Side-chain swaps in a minibinder against an AraC/XylS-type protein

The target was an HTH araC/xylS-type domain-containing protein from an unclassified Vulcanococcus.

Target sequence: MDGNTITALQAKADLAAIRHTIHQRRFEWLTPESLCAGLRIPRSRAEAILAELAGTCLQEEIWSIKASVLYTTIADDPGADLELLLRQVGFDSVFQACSIFRHCYGMTPMRFRVQCQRVWRQSLAA

Starting binder sequence: SELIEAFDSLSRNKKSRERIRIMRRIAGLEDEDEDEDSSNEFLNDTEKFIDKVDPKIIINYLLSKQ

This is the structural model for those sequences.
């Protein structure tokens, strides 16, 4: 196994650790700095890994994982208080949360909830 | 520039806007015209604004403020 293969394996392992840690800490207020401090990985290395292997940056990766938590939580409980949920997931503002969610899923959280509630009502009527 | 000022305003003072909404809810001034979404008037207005703006523009703005 040559040096390029070992380096590529290390980068993939670091990417997996980054993603796993974001998911484990998904209900915390996270920044790229606090994430990297916890992982003991320099931010510049983590940013380089995400750029090369995933075509993204740390902040976008954190946002994407938090948006996926929001997505699944709304789908599982369409009656949830959206503002409370947005705070629990750790978005900085309603504007940030709605913008990120639409970027990830093509619609805003309230529109997604309306669709989930429609499906929920139909299943109860059956 | 006007767009950036709007983004800054929407990103700022989330505690103040949340506090105002809570006070309206406590005081009974919140409109009761329909379903559970009536309590999210600020959220609804924010989403309408967002829908008018290119997603890439907003994401680049948000990244620049980090």

Every structure and binding outcome described here was predicted by computation rather than measured.

Let's begin with F7I and L62M. Binder F7 rested on target F95, while L62 lay against target W63, F95, Q96 and I100. The pair was predicted to hurt binding. I7 still reached F95, but M62 traded I100 for target S99, and binder Y61 came off F95. Poorer hydrophobic packing seems the likely cost, though either swap could have caused it.

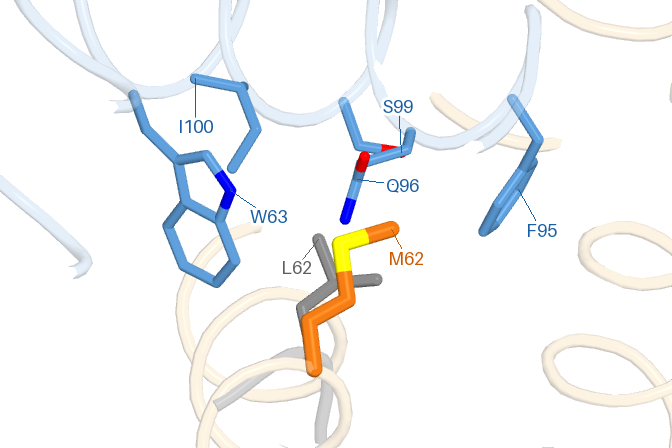
L62M among target W63, F95, Q96, S99 and I100, with the old side chain gray, the new one orange and target residues blue. The close-ups each come from a single predicted structure, whose polar contacts are dashed; the text goes by what most predictions agree on, which may be fewer bonds.

The binder was next changed by E18T and P55T. E18 had formed a salt bridge with target R87, and P55 had leaned on target R102. Predicted binding showed no net effect, so the starting design remained the parent. T18 had no stable partner and T55 only grazed the target. New interactions, including binder S39 with target E83 and binder E47 with target R111, may have offset the losses.

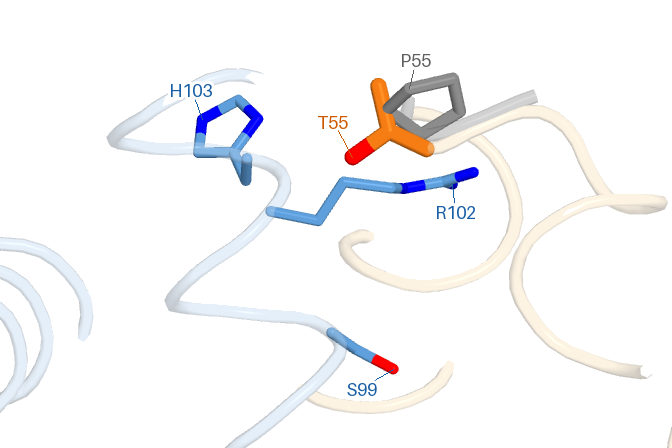
P55T beside target S99, R102 and H103.

L43V and E47P were assessed together in helix 3. L43 had packed against target L82 and M110, while E47 touched target C98 and hydrogen-bonded to T108 and the M110 backbone. In prediction, this variant fell far below the parent and could not be placed reliably on the target. Proline would remove those hydrogen bonds and probably distort the helix, and the shorter valine may have contributed.

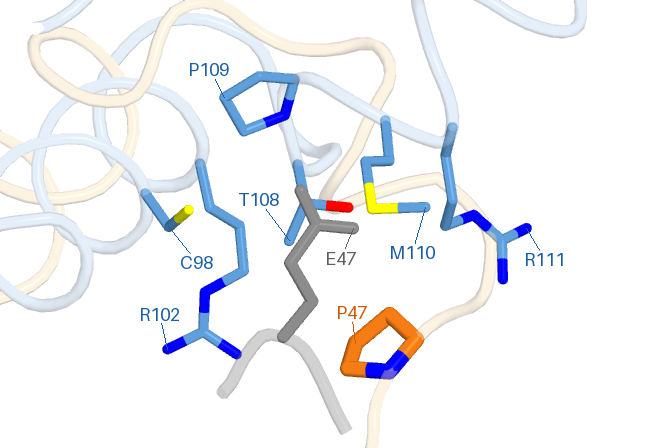
E47P, with the variant laid onto the earlier design's pose, near target C98, T108, M110 and R111.

Consider Q66T, at the binder's C terminus, where glutamine lay against target Q59 and W63. It hurt predicted binding. T66 kept Q59 but lost W63, suggesting that threonine was too short to span both. Helix 1 contacts also changed, with binder I4 and D8 replacing L10 on target F95.

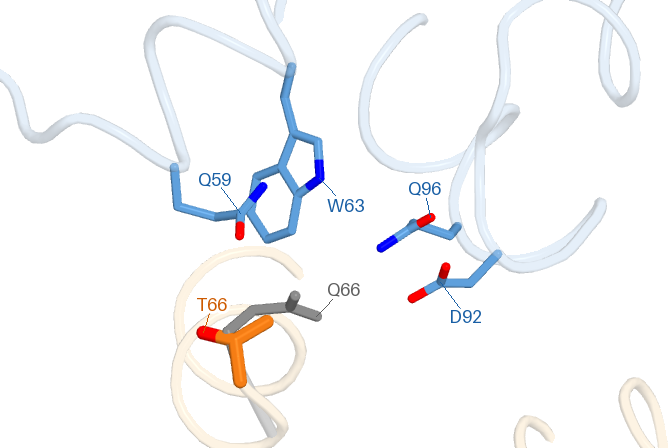
Q66T with target Q59, W63, D92 and Q96.

Another variant carried T46V and I59F. T46 had sat against target V94 and F95, and I59 against target I100 and H103. What followed was stronger predicted binding, and this became the parent. V46 now met target C98, while F59 kept the isoleucine's partners and added target E60 and W63. Binder I4 and D8 replaced F7 and L10 on F95, and D8 hydrogen-bonded to target S93. More buried nonpolar surface could explain the gain, but neither swap can be credited alone.

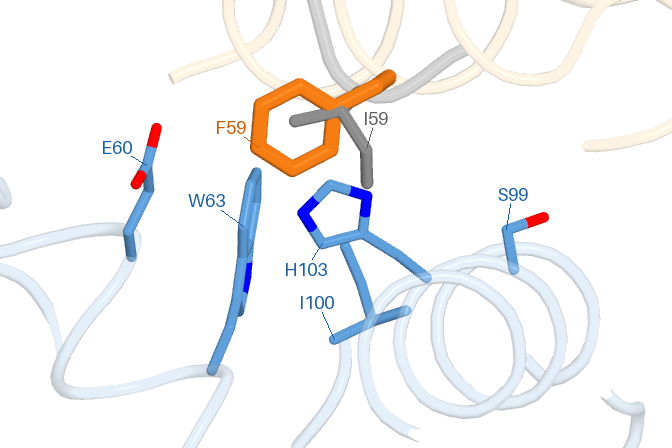
I59F among target E60, W63, S99, I100 and H103.

R12H and F59S were then assessed. In this parent, R12 touched target D92 and S93, with hydrogen bonds from its backbone to target R87 and from its side chain to the D92 backbone. F59 covered target E60, W63, I100 and H103. The variant was predicted to underperform the parent badly. H12 kept only the D92 bond, and S59 merely brushed H103. Thinning both patches at once probably explains the drop.

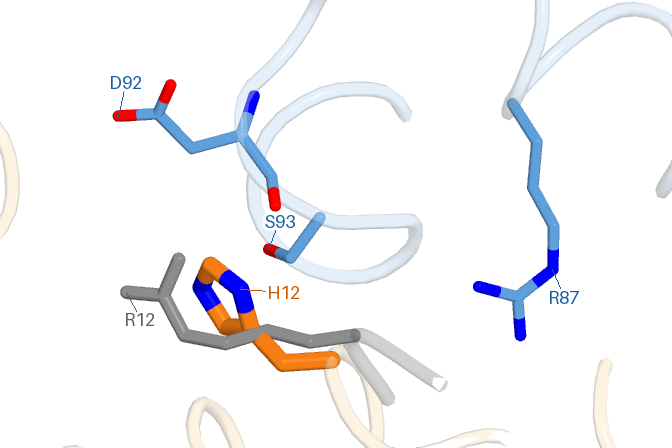
R12H near target R87, D92 and S93.

Now take N13R and L43R. N13 only skimmed target R87, whereas L43 nestled against target L82, E83 and M110. These swaps hurt predicted binding severely. R13 found no lasting partner, and R43 exchanged its packing for a salt bridge to E83. Binder D8 and S11 also lost hydrogen bonds. The charge pair was apparently a poor substitute for leucine's fit, although R13 may share the blame.

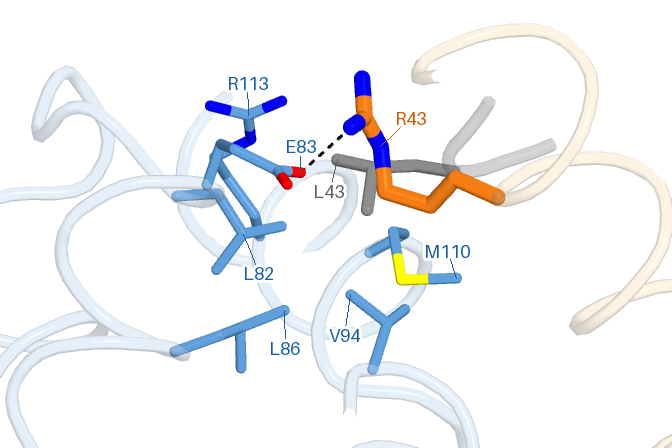
L43R among target L82, E83, L86, V94, M110 and R113.

The swaps I4V and I58E changed two isoleucines that both touched target F95. The predicted result was impaired binding. V4 lost steady contact, and E58 turned to a hydrogen bond with target S99 and a salt bridge with target R102. The pose shifted, and binder D8 left target S93 and F95. The new polar contacts seemingly did not repay the lost packing around F95.

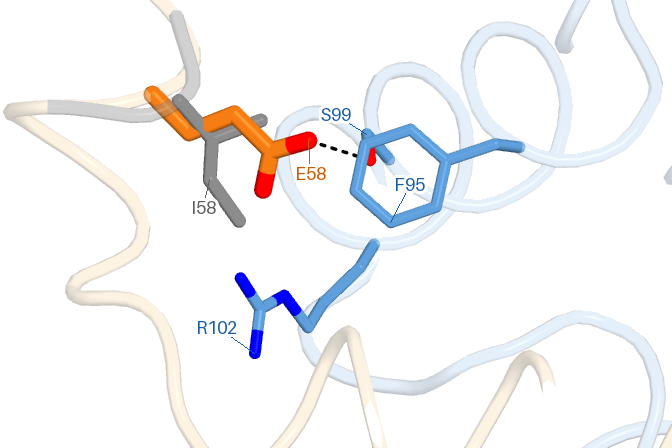
I58E beside target F95, S99 and R102.

K15R was assessed alone, at a loop lysine with no consistent target contact. The variant performed like the parent in prediction and was not kept. R15 only just reached target E83, presumably too loosely to matter.

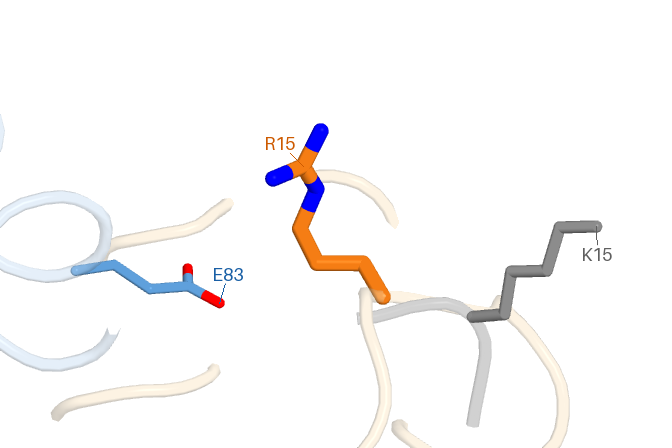
K15R near target E83.

Let's turn to L43R paired with Q66M. L43 packed against target L82, E83 and M110, while Q66 touched target Q59 and W63 and hydrogen-bonded to target D92. The pair greatly hurt predicted binding, leaving no trustworthy pose to inspect. Both variants containing R43 had now fared very poorly, which points toward a need for a nonpolar residue there, although neither isolated the swap.

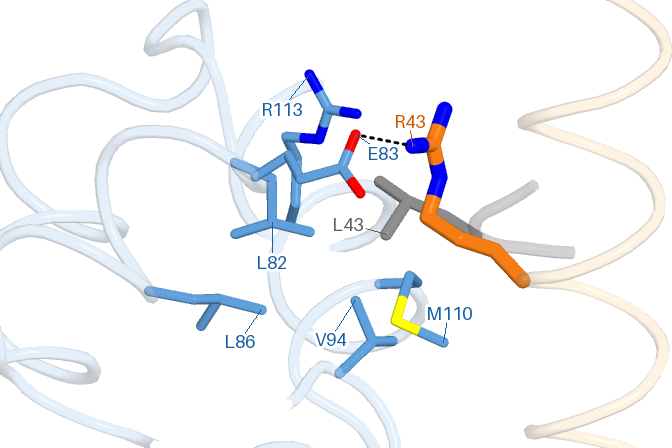
L43R with target L82, E83, L86, V94, M110 and R113.

The binder was then altered by I50T and Y61N. I50 had contacted target F95, C98 and S99, with its backbone bonded to target R102, and Y61 had rested on F95. A large loss of predicted binding followed. T50 contacted only R102, N61 held nothing steadily, and binder L62 came away from target W63 and I100. Small polar residues probably left this hydrophobic surface poorly covered, despite a new salt bridge from binder D51 to R102.

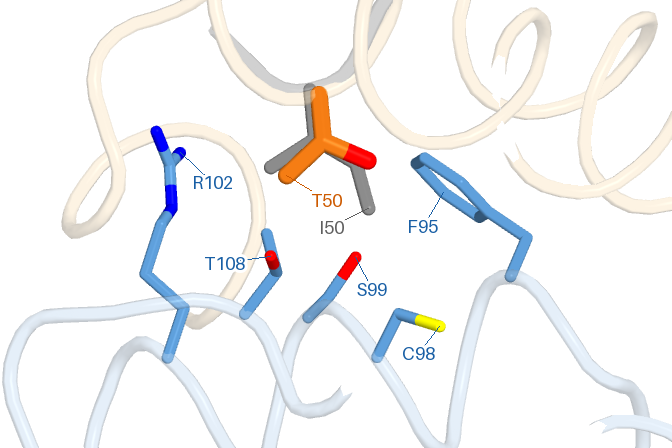
I50T among target F95, C98, S99, R102 and T108.

Next came N13D and F59I. N13 grazed target R87, and F59 spanned target E60, W63, I100 and H103. The variant was predicted to perform like the parent, which stayed. D13 still grazed R87, I59 kept only H103, and binder L62 lost target F95. The contacts do not explain why this cost so little, but the result cautions against calling the ring at 59 essential.

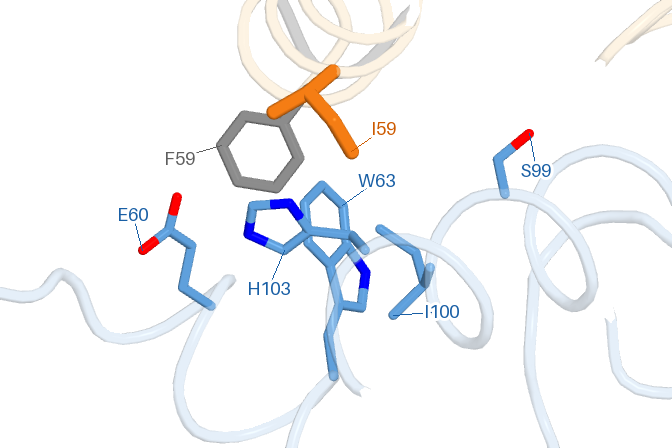
F59I with target E60, W63, S99, I100 and H103.

Consider V46F, a single swap at a valine tucked against target C98. It hurt predicted binding severely, and no dependable pose emerged. Most likely, the space between binder helix 3 and the target was too tight for a phenyl ring.

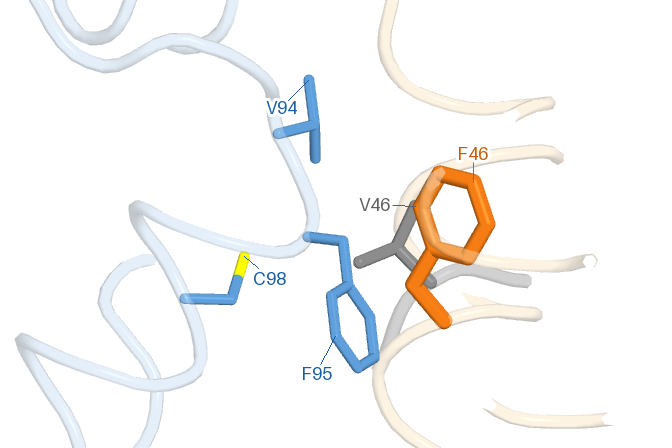
V46F beside target V94, F95 and C98.

The same valine on target C98 was changed by V46I, together with N13S at the asparagine that skimmed target R87. There was no net effect on predicted binding, and the parent was retained. S13 stayed marginal, while I46 touched both C98 and target F95. Binder F7 gained contact with F95 as Y61 lost it. Position 46 apparently had room for one more carbon, with no evident benefit.

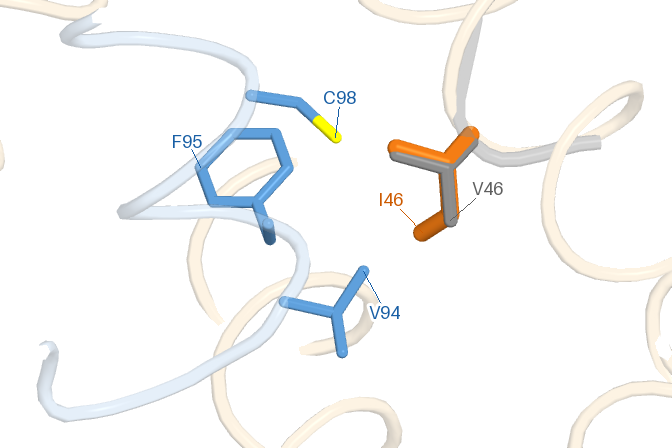
V46I beside target V94, F95 and C98.

S11W and F42Y were assessed as a pair. S11 had touched target F95 and made hydrogen bonds to target R87, S93 and the backbone of V94 and F95. F42 had lain against target E83 and V94. The variant fell far short of the parent in predicted binding. W11 kept only the F95 packing, and Y42 made no stable contact. Tryptophan was plausibly too bulky for the close approach those bonds required, though the tyrosine hydroxyl may also have interfered.

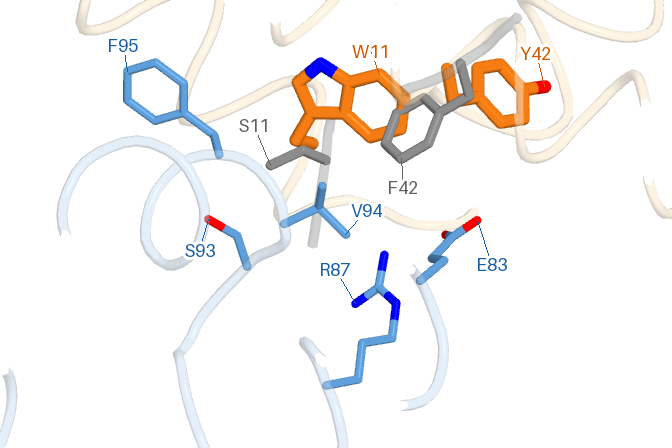
S11W and F42Y with target E83, R87, S93, V94 and F95.

Let's look at F49M and I58Y, both at residues bordering target F95. They hurt predicted binding. Both replacements still touched F95, and Y58 added target S99, but binder I4 and D8 lost F95 and D8 lost its bond to target S93. Reshaping one side of the F95 pocket may have displaced helix 1 on the other.

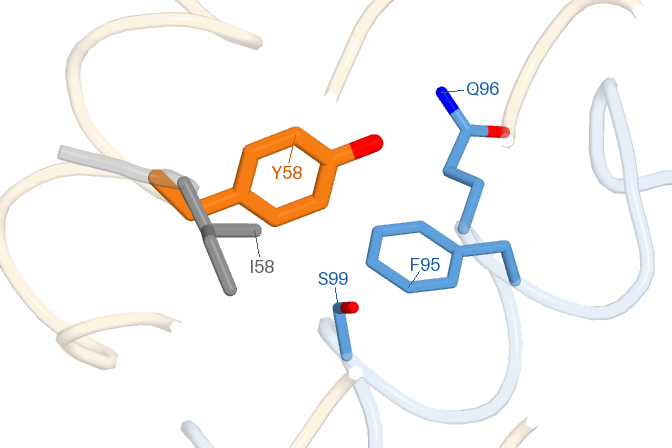
I58Y near target F95, Q96 and S99.

The binder was changed by S11T and D45L. S11 held the hydrogen bonds to target R87, S93, V94 and F95, while D45 had no regular target partner. Predicted binding was enhanced, and this variant became the parent. T11 gave up the S93 bond but kept the others and added packing on V94, and binder F7 returned to F95. L45 made no steady contact either. Threonine's methyl may have tightened the fit, or leucine may have stabilized helix 3; the two effects were not separated.

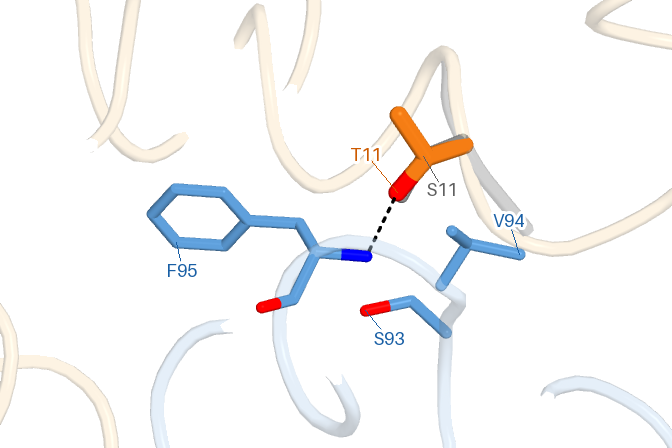
S11T against target S93, V94 and F95.

F42W was assessed on that background, where F42 sat against target E83 and V94. The variant roughly matched the parent in prediction and was not carried forward. W42 kept both partners, while binder L43 lost E83. The site seemed to accept a larger aromatic without rewarding it.

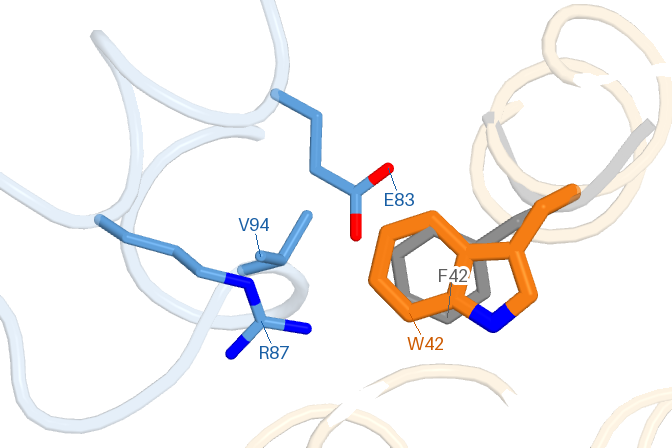
F42W with target E83, R87 and V94.

Take K15R again, now in the parent carrying T11 and L45, where the lysine still lacked a stable target contact. It helped predicted binding and was kept. R15 packed against target E83 and formed a salt bridge with it, and binder S39 also settled against E83. Since the same swap had been neutral earlier, S11T, D45L or both may have positioned the loop so that arginine could engage.

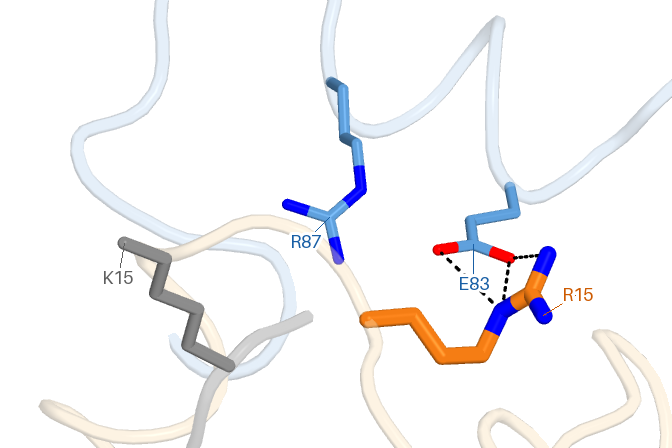
K15R, with the old binder laid onto the new pose, near target E83 and R87.

That variant was the best overall, carrying S11T, K15R, D45L, T46V and I59F. It was predicted to bind far better than the starting design, with a confidently modelled interface.

Final binder sequence: SELIEAFDSLTRNKRSRERIRIMRRIAGLEDEDEDEDSSNEFLNLVEKFIDKVDPKIIFNYLLSKQ

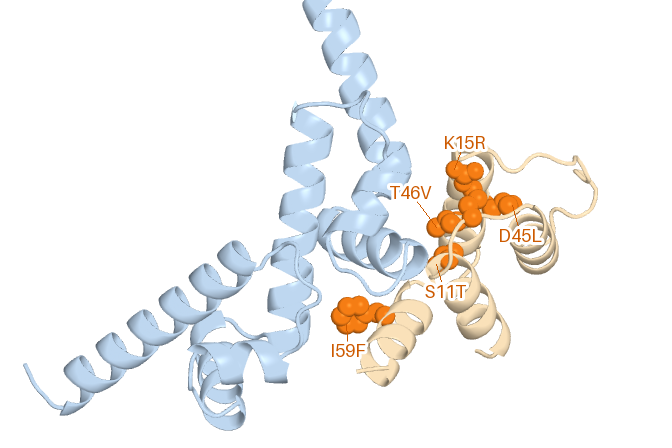
The whole final complex, with the target pale blue, the binder pale orange and side chains that differ from the start as orange spheres.

The predictions favor a binder that encloses target F95 in a largely hydrophobic pocket, here built from binder I4, F7, D8, T11, F49, I50, I58, Y61 and L62. Position 11 appears to need a small hydroxyl residue, serine or threonine, that lets helix 1 hydrogen-bond to the target backbone at V94 and F95. Along helix 3, the favored residues are phenylalanine or tryptophan at 42, leucine at 43 against target L82 and M110, and valine or isoleucine at 46 against target C98. At the C-terminal end, phenylalanine or isoleucine at 59 meets target H103, while binder L62 and the long Q66 cover target W63.

Around that core, the models favor complementary polar partners: binder R15 for target E83, provided the surrounding sequence lets it engage, binder E47 for target T108 and R111, and binder D8 for target S93. They argue against a phenyl ring at 46 and against shortening Q66 to threonine. With less certainty, because these swaps came in pairs, they also disfavor bulk at 11, proline within helix 3, and polar or charged replacements at 43, 50, 58, 59 and 61, even where a new salt bridge forms.